The target is a putative nucleotidyltransferase substrate binding domain-containing protein from Vibrio parahaemolyticus, and the sequence used may be a single domain of it. The site is helical and spans two stretches of the target, T56 to L77 and F98 to I109.

Target sequence: MLENNGHNEKSLNIKKSAIGLLVDIARIYALHKGGGMLSTEERFDFAYDRGLINSTSHQDLIGTYRYVTQLRYSHQLQCLQGGKPVTNAIFPEHFGSFERQHLKDAFRIIRGYQDTLKMKFGS

Starting binder, a nanobody (VHH): EVQLVESGGGLVQAGESLRLSCAASGSLDRYAAIGWYRQPPGKQREGVAAIITRTITHYAESVKGRFAISKANAKNTVYLQMNSLRPEDTAVYYCKVWIDGLEYWGQGTQVTVSS

Folding the sequences together gives this model.
Amino acid sequence: MLENNGHNEKSLNIKKSAIGLLVDIARIYALHKGGGMLSTEERFDFAYDRGLINSTSHQDLIGTYRYVTQLRYSHQLQCLQGGKPVTNAIFPEHFGSFERQHLKDAFRIIRGYQDTLKMKFGS
Amino acid sequence: EVQLVESGGGLVQAGESLRLSCAASGSLDRYAAIGWYRQPPGKQREGVAAIITRTITHYAESVKGRFAISKANAKNTVYLQMNSLRPEDTAVYYCKVWIDGLEYWGQGTQVTVSS
């Protein structure tokens, strides 16, 4: 299989790579127990209230979701302020090493919960 | 609008401890990230410690094991406990929060560590 990444091979689509995955995680928890048309944070609250996740997991998921959403917003504001097209493509290489570690931890959390859901509810 | 007020800076000797406080105008649970940054003399601002997902903490390599970030949600206050201070820790220390696509910074507090 050939990759066609062009010059943006080091860019990261924060919507597809992080936000969307957290939305999918939340939908699985809410749909499994009949949660309806809830926002992503409401879905995590629902899962916590129903005992599907503990307090630590609830805090991790809510905090991670807010962090990656904030990262998207901050990027889009920078695009607008710079007179550039608004995109979801961030460039982790433009972060300081301290901020890159934050992003790495967010992805570790997301992956861990994806794996948990596969074990708990099957794929 | 978010207001942040740092306090607790001062002049200390190497090896001593100091605790910085950052009082926020709003609930800490609303922030996507809360952290401490510092600007040493003649250098760029650098990250020191942060709370990212309400529970996950990060530290710069130069301060790991010596500094500890914590928060008191009831007081809307974030702390930086700084132990075993070294002259290279001399800097203006800033509190930063991230909310609604924006960064908010405090005015900074000076920490000076003498030999």

Numbering is sequential along each chain and follows no antibody scheme. All structures and changes in binding described here are computed, not measured. Edits are to the binder, and each mutant is made from and compared with the baseline, the best design up to that point.

Initially, the binder's CDR1 meets target R66 and Q70, and CDR3 meets Y67, Q70 and L71. CDR2 reaches across both stretches, while framework Y37 contacts target F98 and E99.

The edits A50G/G101S/L102G are predicted to make the nanobody bind worse. In the baseline, CDR2 A50 rests against target F98, the backbone of CDR3 G101 hydrogen-bonds to target Q70, and L102 has no consistent contact. The mutant cannot be placed reliably, so contacts do not identify the cause.

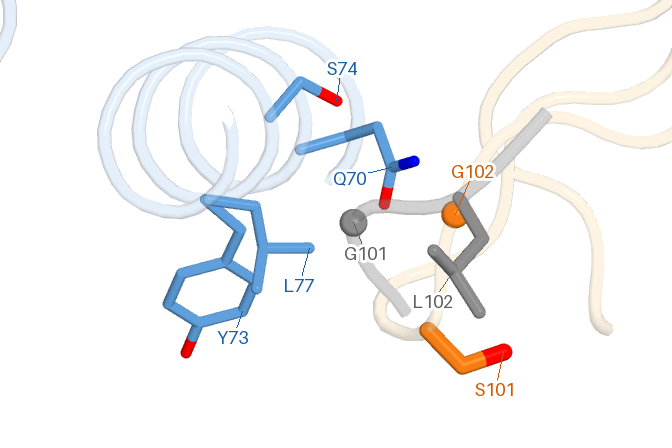
G101S/L102G overlaid on the baseline pose near target Q70, Y73, S74 and L77, with old side chains gray, new ones orange and target residues blue. Each close-up shows one of several predicted models, with close polar atoms joined by dashes; the discussion ignores those that don't recur across predictions.

The H58F/Y59R/W98S mutant is expected to be less able to bind. It removes the hydrogen bond from CDR2 H58 to target D105, puts a charge at the peripheral position 59, and strips away the CDR3 ring lying against target Y67, Q70 and L71. Any of these could matter, and the mutant's position is uncertain.

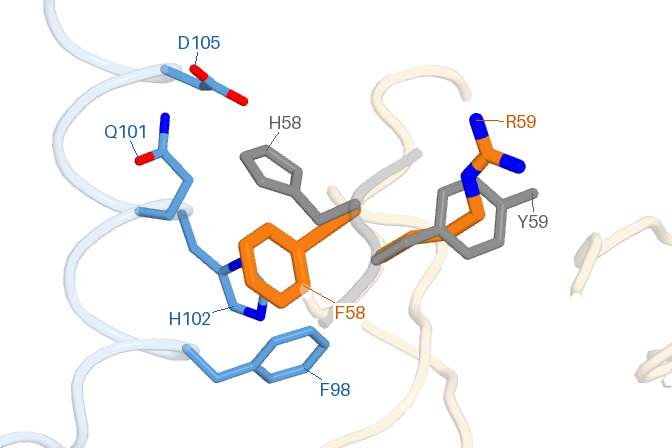
H58F/Y59R overlaid on the baseline pose, with target F98, Q101, H102 and D105.

With T53W, the complex is predicted to form less readily. CDR2 T53 sits against target G63, where the missing side chain lets the binder approach the helix closely. No dependable pose emerges with tryptophan, which probably needs more room than this spot offers.

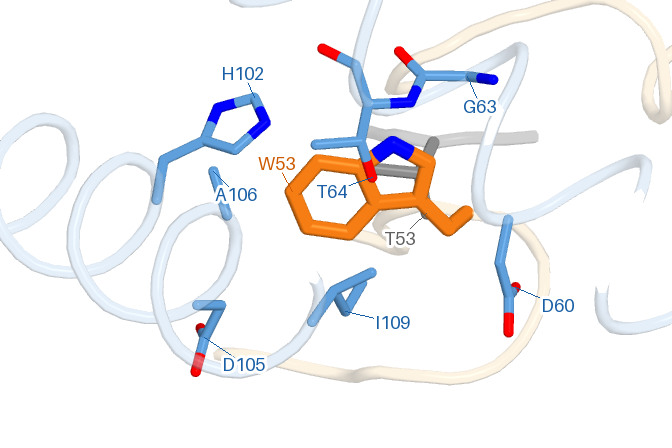
T53W near target D60, G63 and T64.

Following T53K/Y59F/I99P, the target is expected to be bound less well than by the baseline, again without a trustworthy pose. Binder Y59 and I99 only graze target F98 and Q70, respectively. A long lysine facing target G63 may fit poorly, but proline could also distort CDR3.

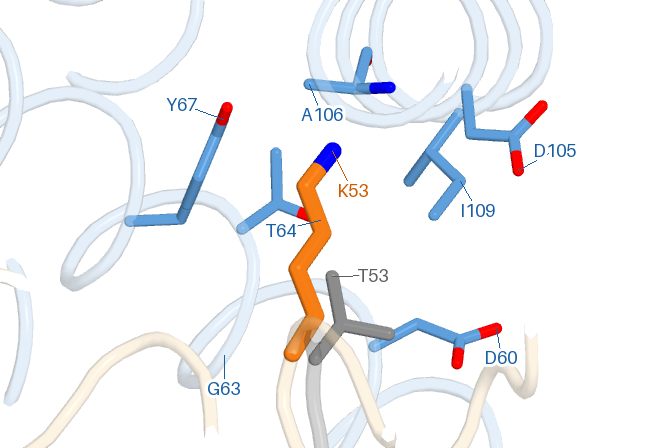
T53K overlaid on the baseline pose, with target D60, G63, T64 and Y67.

After W98F, the nanobody is predicted to bind more strongly, and this mutant becomes the baseline. Phenylalanine keeps the contacts with target Y67, Q70 and L71 and adds S74, while binder K96 gains a salt bridge to target E99. The smaller ring may seat CDR3 more comfortably while still covering this partly hydrophobic patch.

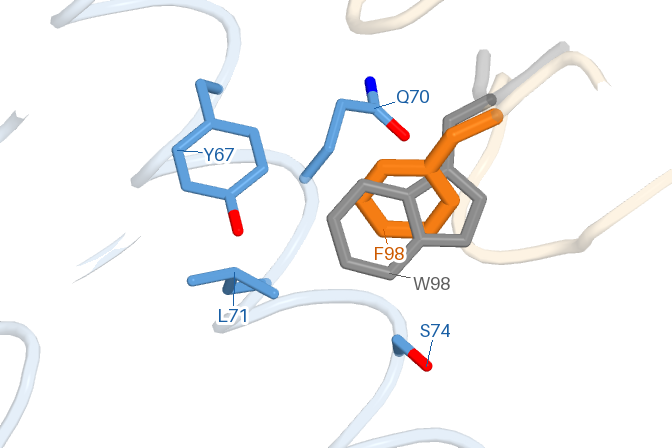
W98F with target Y67, Q70, L71 and S74.

The pair R54P/I99T improves predicted binding and is carried forward. In CDR2, P54 keeps arginine's contact with target Q59 and also meets D60, whereas T99, like isoleucine, only brushes target Q70. Proline may steady the CDR2 turn, although neither edit is tested alone.

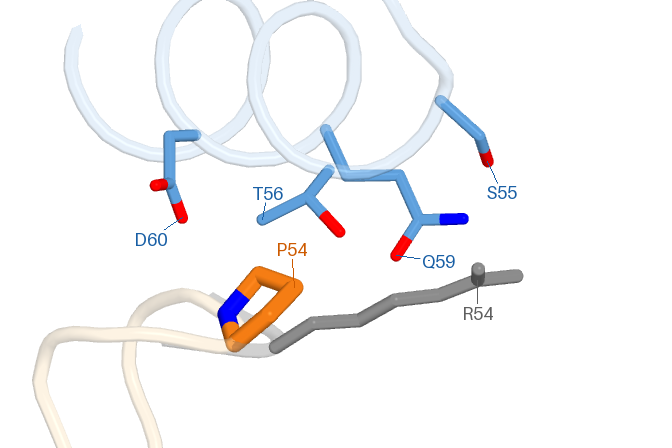
R54P beside target T56, Q59 and D60.

The T53A/F98N/T99E mutant is expected to be far less able to bind. Alanine gives up the hydrogen bond that T53 now makes to target D60, along with the G63 contact. N98 retains only target Q70, and the new glutamate remains peripheral. The bonds from binder K96 to target E99 and from binder G101 to target S74 also disappear. Losing both a hydroxyl and an aromatic ring plausibly explains the drop.

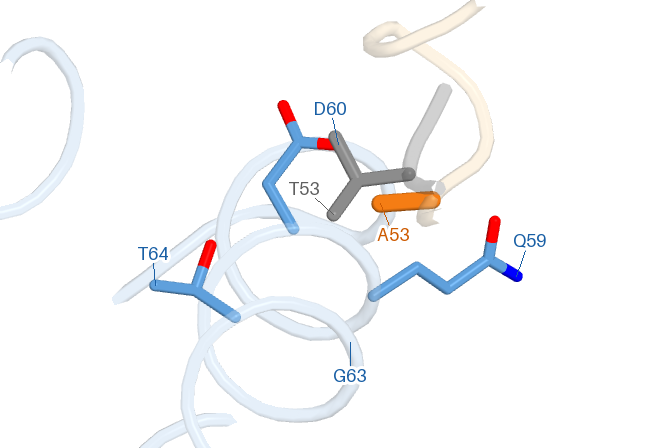
T53A with target Q59, D60, G63 and T64.

With I56T, the modelled complex forms less readily. CDR2 I56 lies against target D105 and I109, but threonine reaches only D105. The shorter, more polar side chain appears to forfeit useful hydrophobic contact between the two isoleucines.

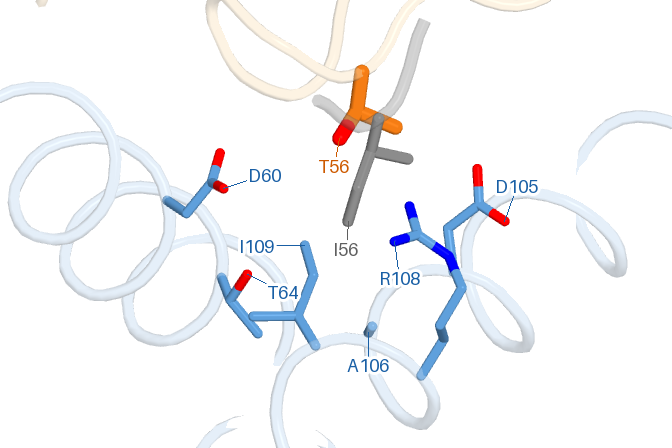
I56T with target D105, A106 and I109.

Following D29Q/I52V/G101L, the target is predicted to be bound less well, and in a different pose. Binder residue 29 trades its backbone hydrogen bond to target R66 for a glancing contact with S39. Residue 52 moves from target Y67 and H102 to Q70 and Y73, and residue 101 leaves Q70 and S74 for K15. These contacts reflect the whole binder's relocation and say little about any single edit.

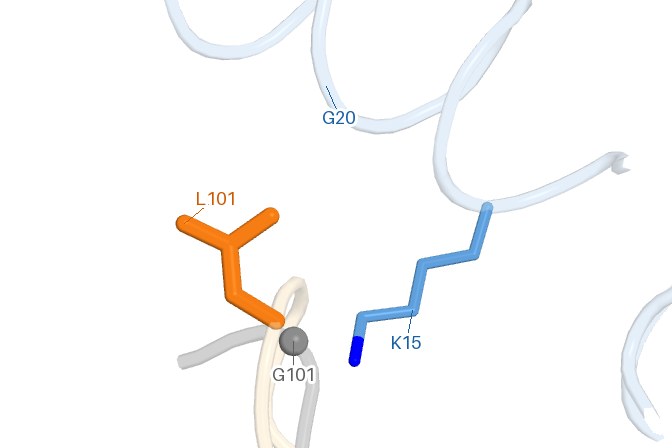
G101L near target K15 and G20, with the baseline binder overlaid on the mutant's pose.

After the reversion F98W, the nanobody is expected to bind more weakly. Tryptophan touches the same target residues, Y67, Q70, L71 and S74, so reaching S74 does not itself explain phenylalanine's advantage. However, binder K96 loses its salt bridge and G101 its backbone bond to target S74, suggesting that the larger ring unsettles its neighbours.

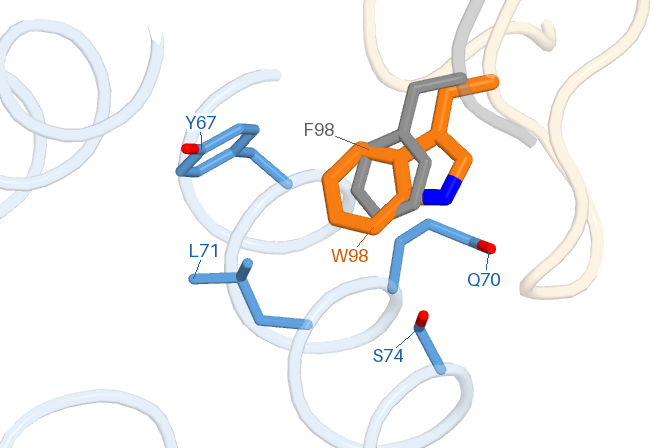
F98W with target Y67, Q70, L71 and S74.

The edits A33D/F98V/D100I make predicted binding far worse. CDR1 A33 rests on target Y67, which aspartate scarcely reaches, and V98 keeps only target Q70. I100 meets target T69 and Y73 but lacks the backbone bond to Q70, and binder T55 loses its backbone bond to target D60. Uncovering Y67 and placing a charge nearby may both be costly.

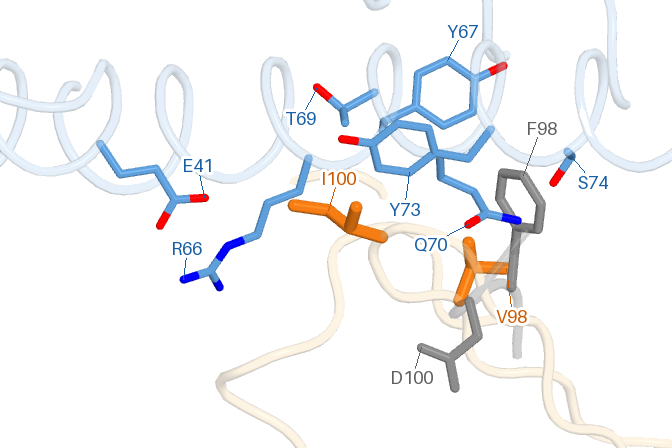
F98V/D100I with target Y67, T69, Q70, Y73 and S74.

The G101L mutant is expected to be far less able to bind. Leucine contacts target Y73, but the backbone hydrogen bonds to Q70 and S74 are gone. The binder shifts, also breaking the bond from its D29 to target R66 and the contact of its A32 with target Q70. Glycine probably permits a close approach or a backbone shape that leucine cannot match.

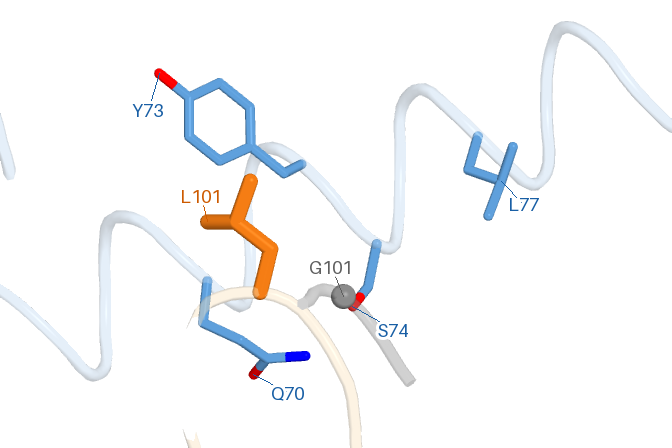
G101L with target Q70, Y73, S74 and L77.

With A33V/G101T, the complex is predicted to form less readily. V33 preserves the contact with target Y67, but T101 loses both backbone bonds and merely skims target L77. Binder H58 also separates from target D105, and binder F98 from target Y67. Although the edits are not separated, this agrees with a preference for glycine at 101.

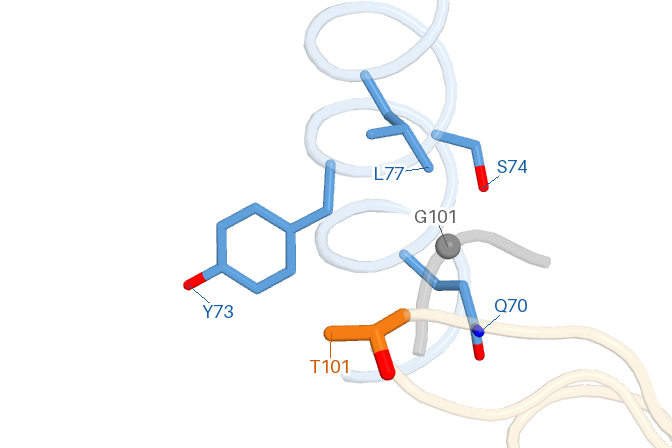
G101T with target Q70, Y73, S74 and L77.

Following A33L/F98L, the target is expected to be bound about as well as by the baseline, which stays unchanged. L33 adds target H102 to its Y67 contact, while L98 holds target Y67 and Q70 but not L71 or S74. Binder A32 gains target R66, and the K96 salt bridge is lost. The gains in CDR1 may offset the losses in CDR3.

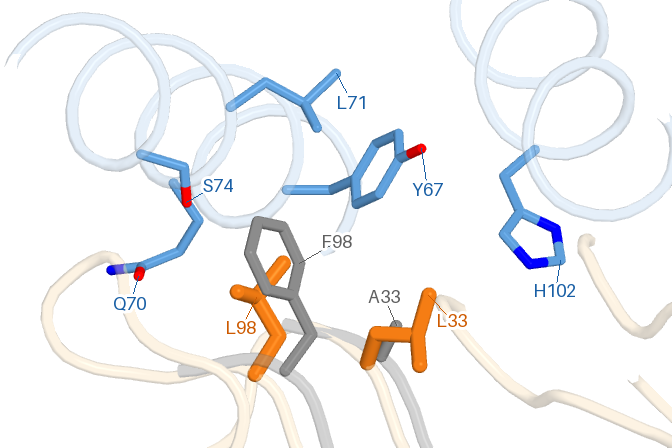
A33L/F98L with target Y67, Q70, L71, S74 and H102.

After A33L/T55S/L102K, the nanobody is predicted to bind more strongly, giving a new baseline. Residue 33 moves its contact from target Y67 to H102. CDR2 S55 keeps threonine's backbone and side-chain hydrogen bonds to target D60 with less packing, so the methyl group seems dispensable. K102 gives up a faint contact with target L77, and the K96 salt bridge is lost, indicating that it is not essential. No one edit can be credited.

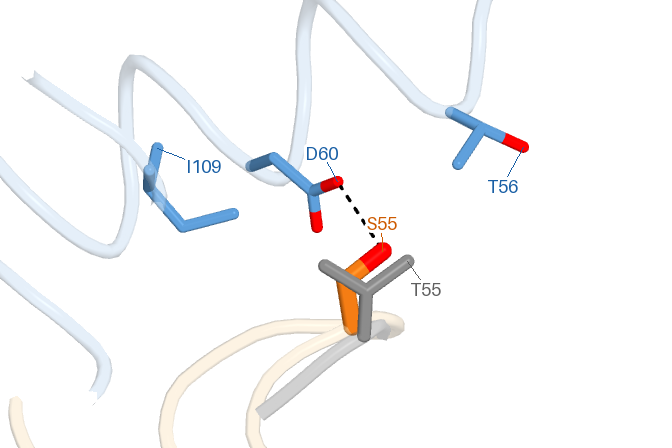
T55S with target T56, D60 and I109.

The edits H58S/D100N/E103F improve predicted binding and are retained. S58 still touches target F98 but drops histidine's contacts with Q101, H102 and D105, including the hydrogen bonds. N100 keeps the backbone bond to target Q70, F103 makes no lasting contact, and binder I56 gains target A106. The contacts do not clearly explain the gain. A smaller residue 58 may let CDR2 settle closer, or removing two negative charges may help.

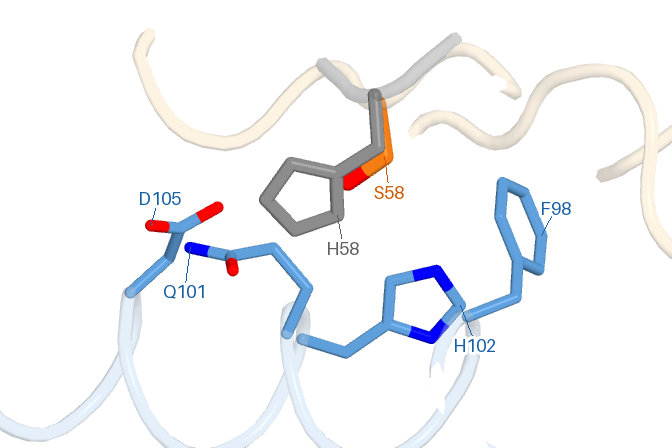
H58S with target F98, Q101, H102 and D105.

The A50G/I56V/S58H mutant is expected to be less able to bind. G50 barely reaches target F98, against which alanine rested, and V56 keeps target D105 and I109 but loses A106. H58 regains target Q101 without its former hydrogen bonds, and binder S55 loses a backbone bond to target R108. The K96 salt bridge returns, but apparently cannot make up for a looser CDR2.

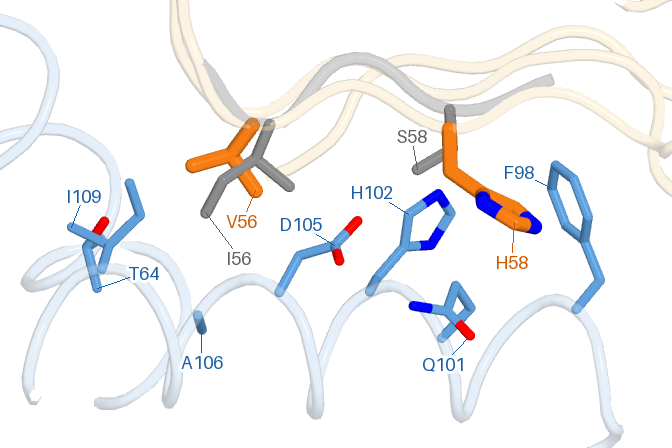
I56V/S58H with target F98, Q101, D105, A106 and I109.

With A32L, the modelled complex forms far less readily. In CDR1, leucine keeps alanine's contacts with target R66 and Q70 and adds Y67, which binder L33 now also touches. Yet the backbone hydrogen bond from binder D29 to target R66 breaks. The added bulk probably pushes the loop out of position despite the extra contacts.

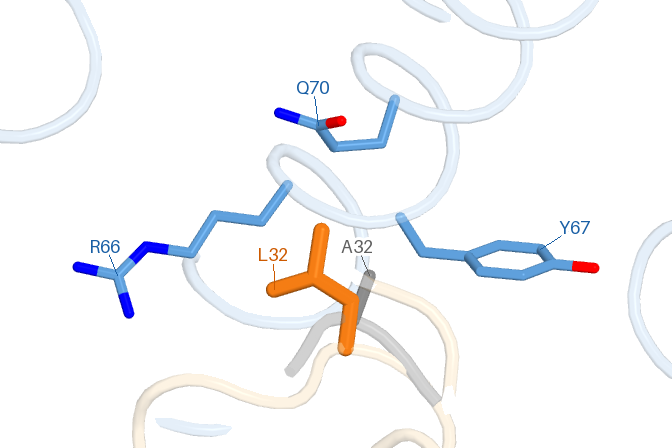
A32L with target R66, Y67 and Q70.

The best design overall is the baseline set by H58S/D100N/E103F, carrying A33L/R54P/T55S/H58S/W98F/I99T/D100N/L102K/E103F relative to the start. It is predicted to bind far better than the starting nanobody, and its interface is modelled with confidence.

Final binder: EVQLVESGGGLVQAGESLRLSCAASGSLDRYALIGWYRQPPGKQREGVAAIITPSITSYAESVKGRFAISKANAKNTVYLQMNSLRPEDTAVYYCKVFTNGKFYWGQGTQVTVSS

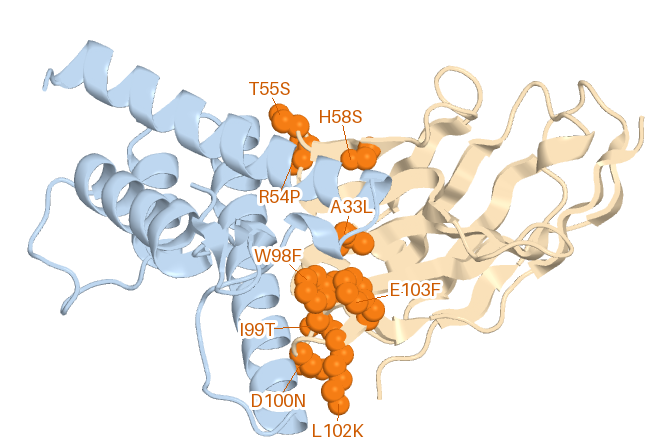
The whole final complex, with the target pale blue, the binder pale orange and side chains that differ from the start as orange spheres.

For this target, the predictions favor hydrophobic side chains of well-matched size and a close backbone fit. The best-supported choices in the binder are phenylalanine at 98 against target Y67, Q70, L71 and S74, isoleucine at 56 against target A106 and I109, glycine at 101 for backbone bonds to target Q70 and S74, and alanine at 32, which preserves the bond from binder D29 to target R66. Small hydroxyl-bearing residues at binder 53 and 55 suit target D60. Binder Y37, A50 and I52 complete the interface around target Y67, F98, E99 and H102. Binder L33, P54, S58 and N100 also belong to the favored interface, but each arrives with other edits.

The predictions disfavor added bulk at binder 32, 53 and 101, threonine at 56, and tryptophan at 98. Small or polar residues at 98 also fare poorly, though only in combined mutants. Extra contacts or a salt bridge to target E99 do not guarantee better predicted binding, particularly when backbone hydrogen bonds are lost in exchange.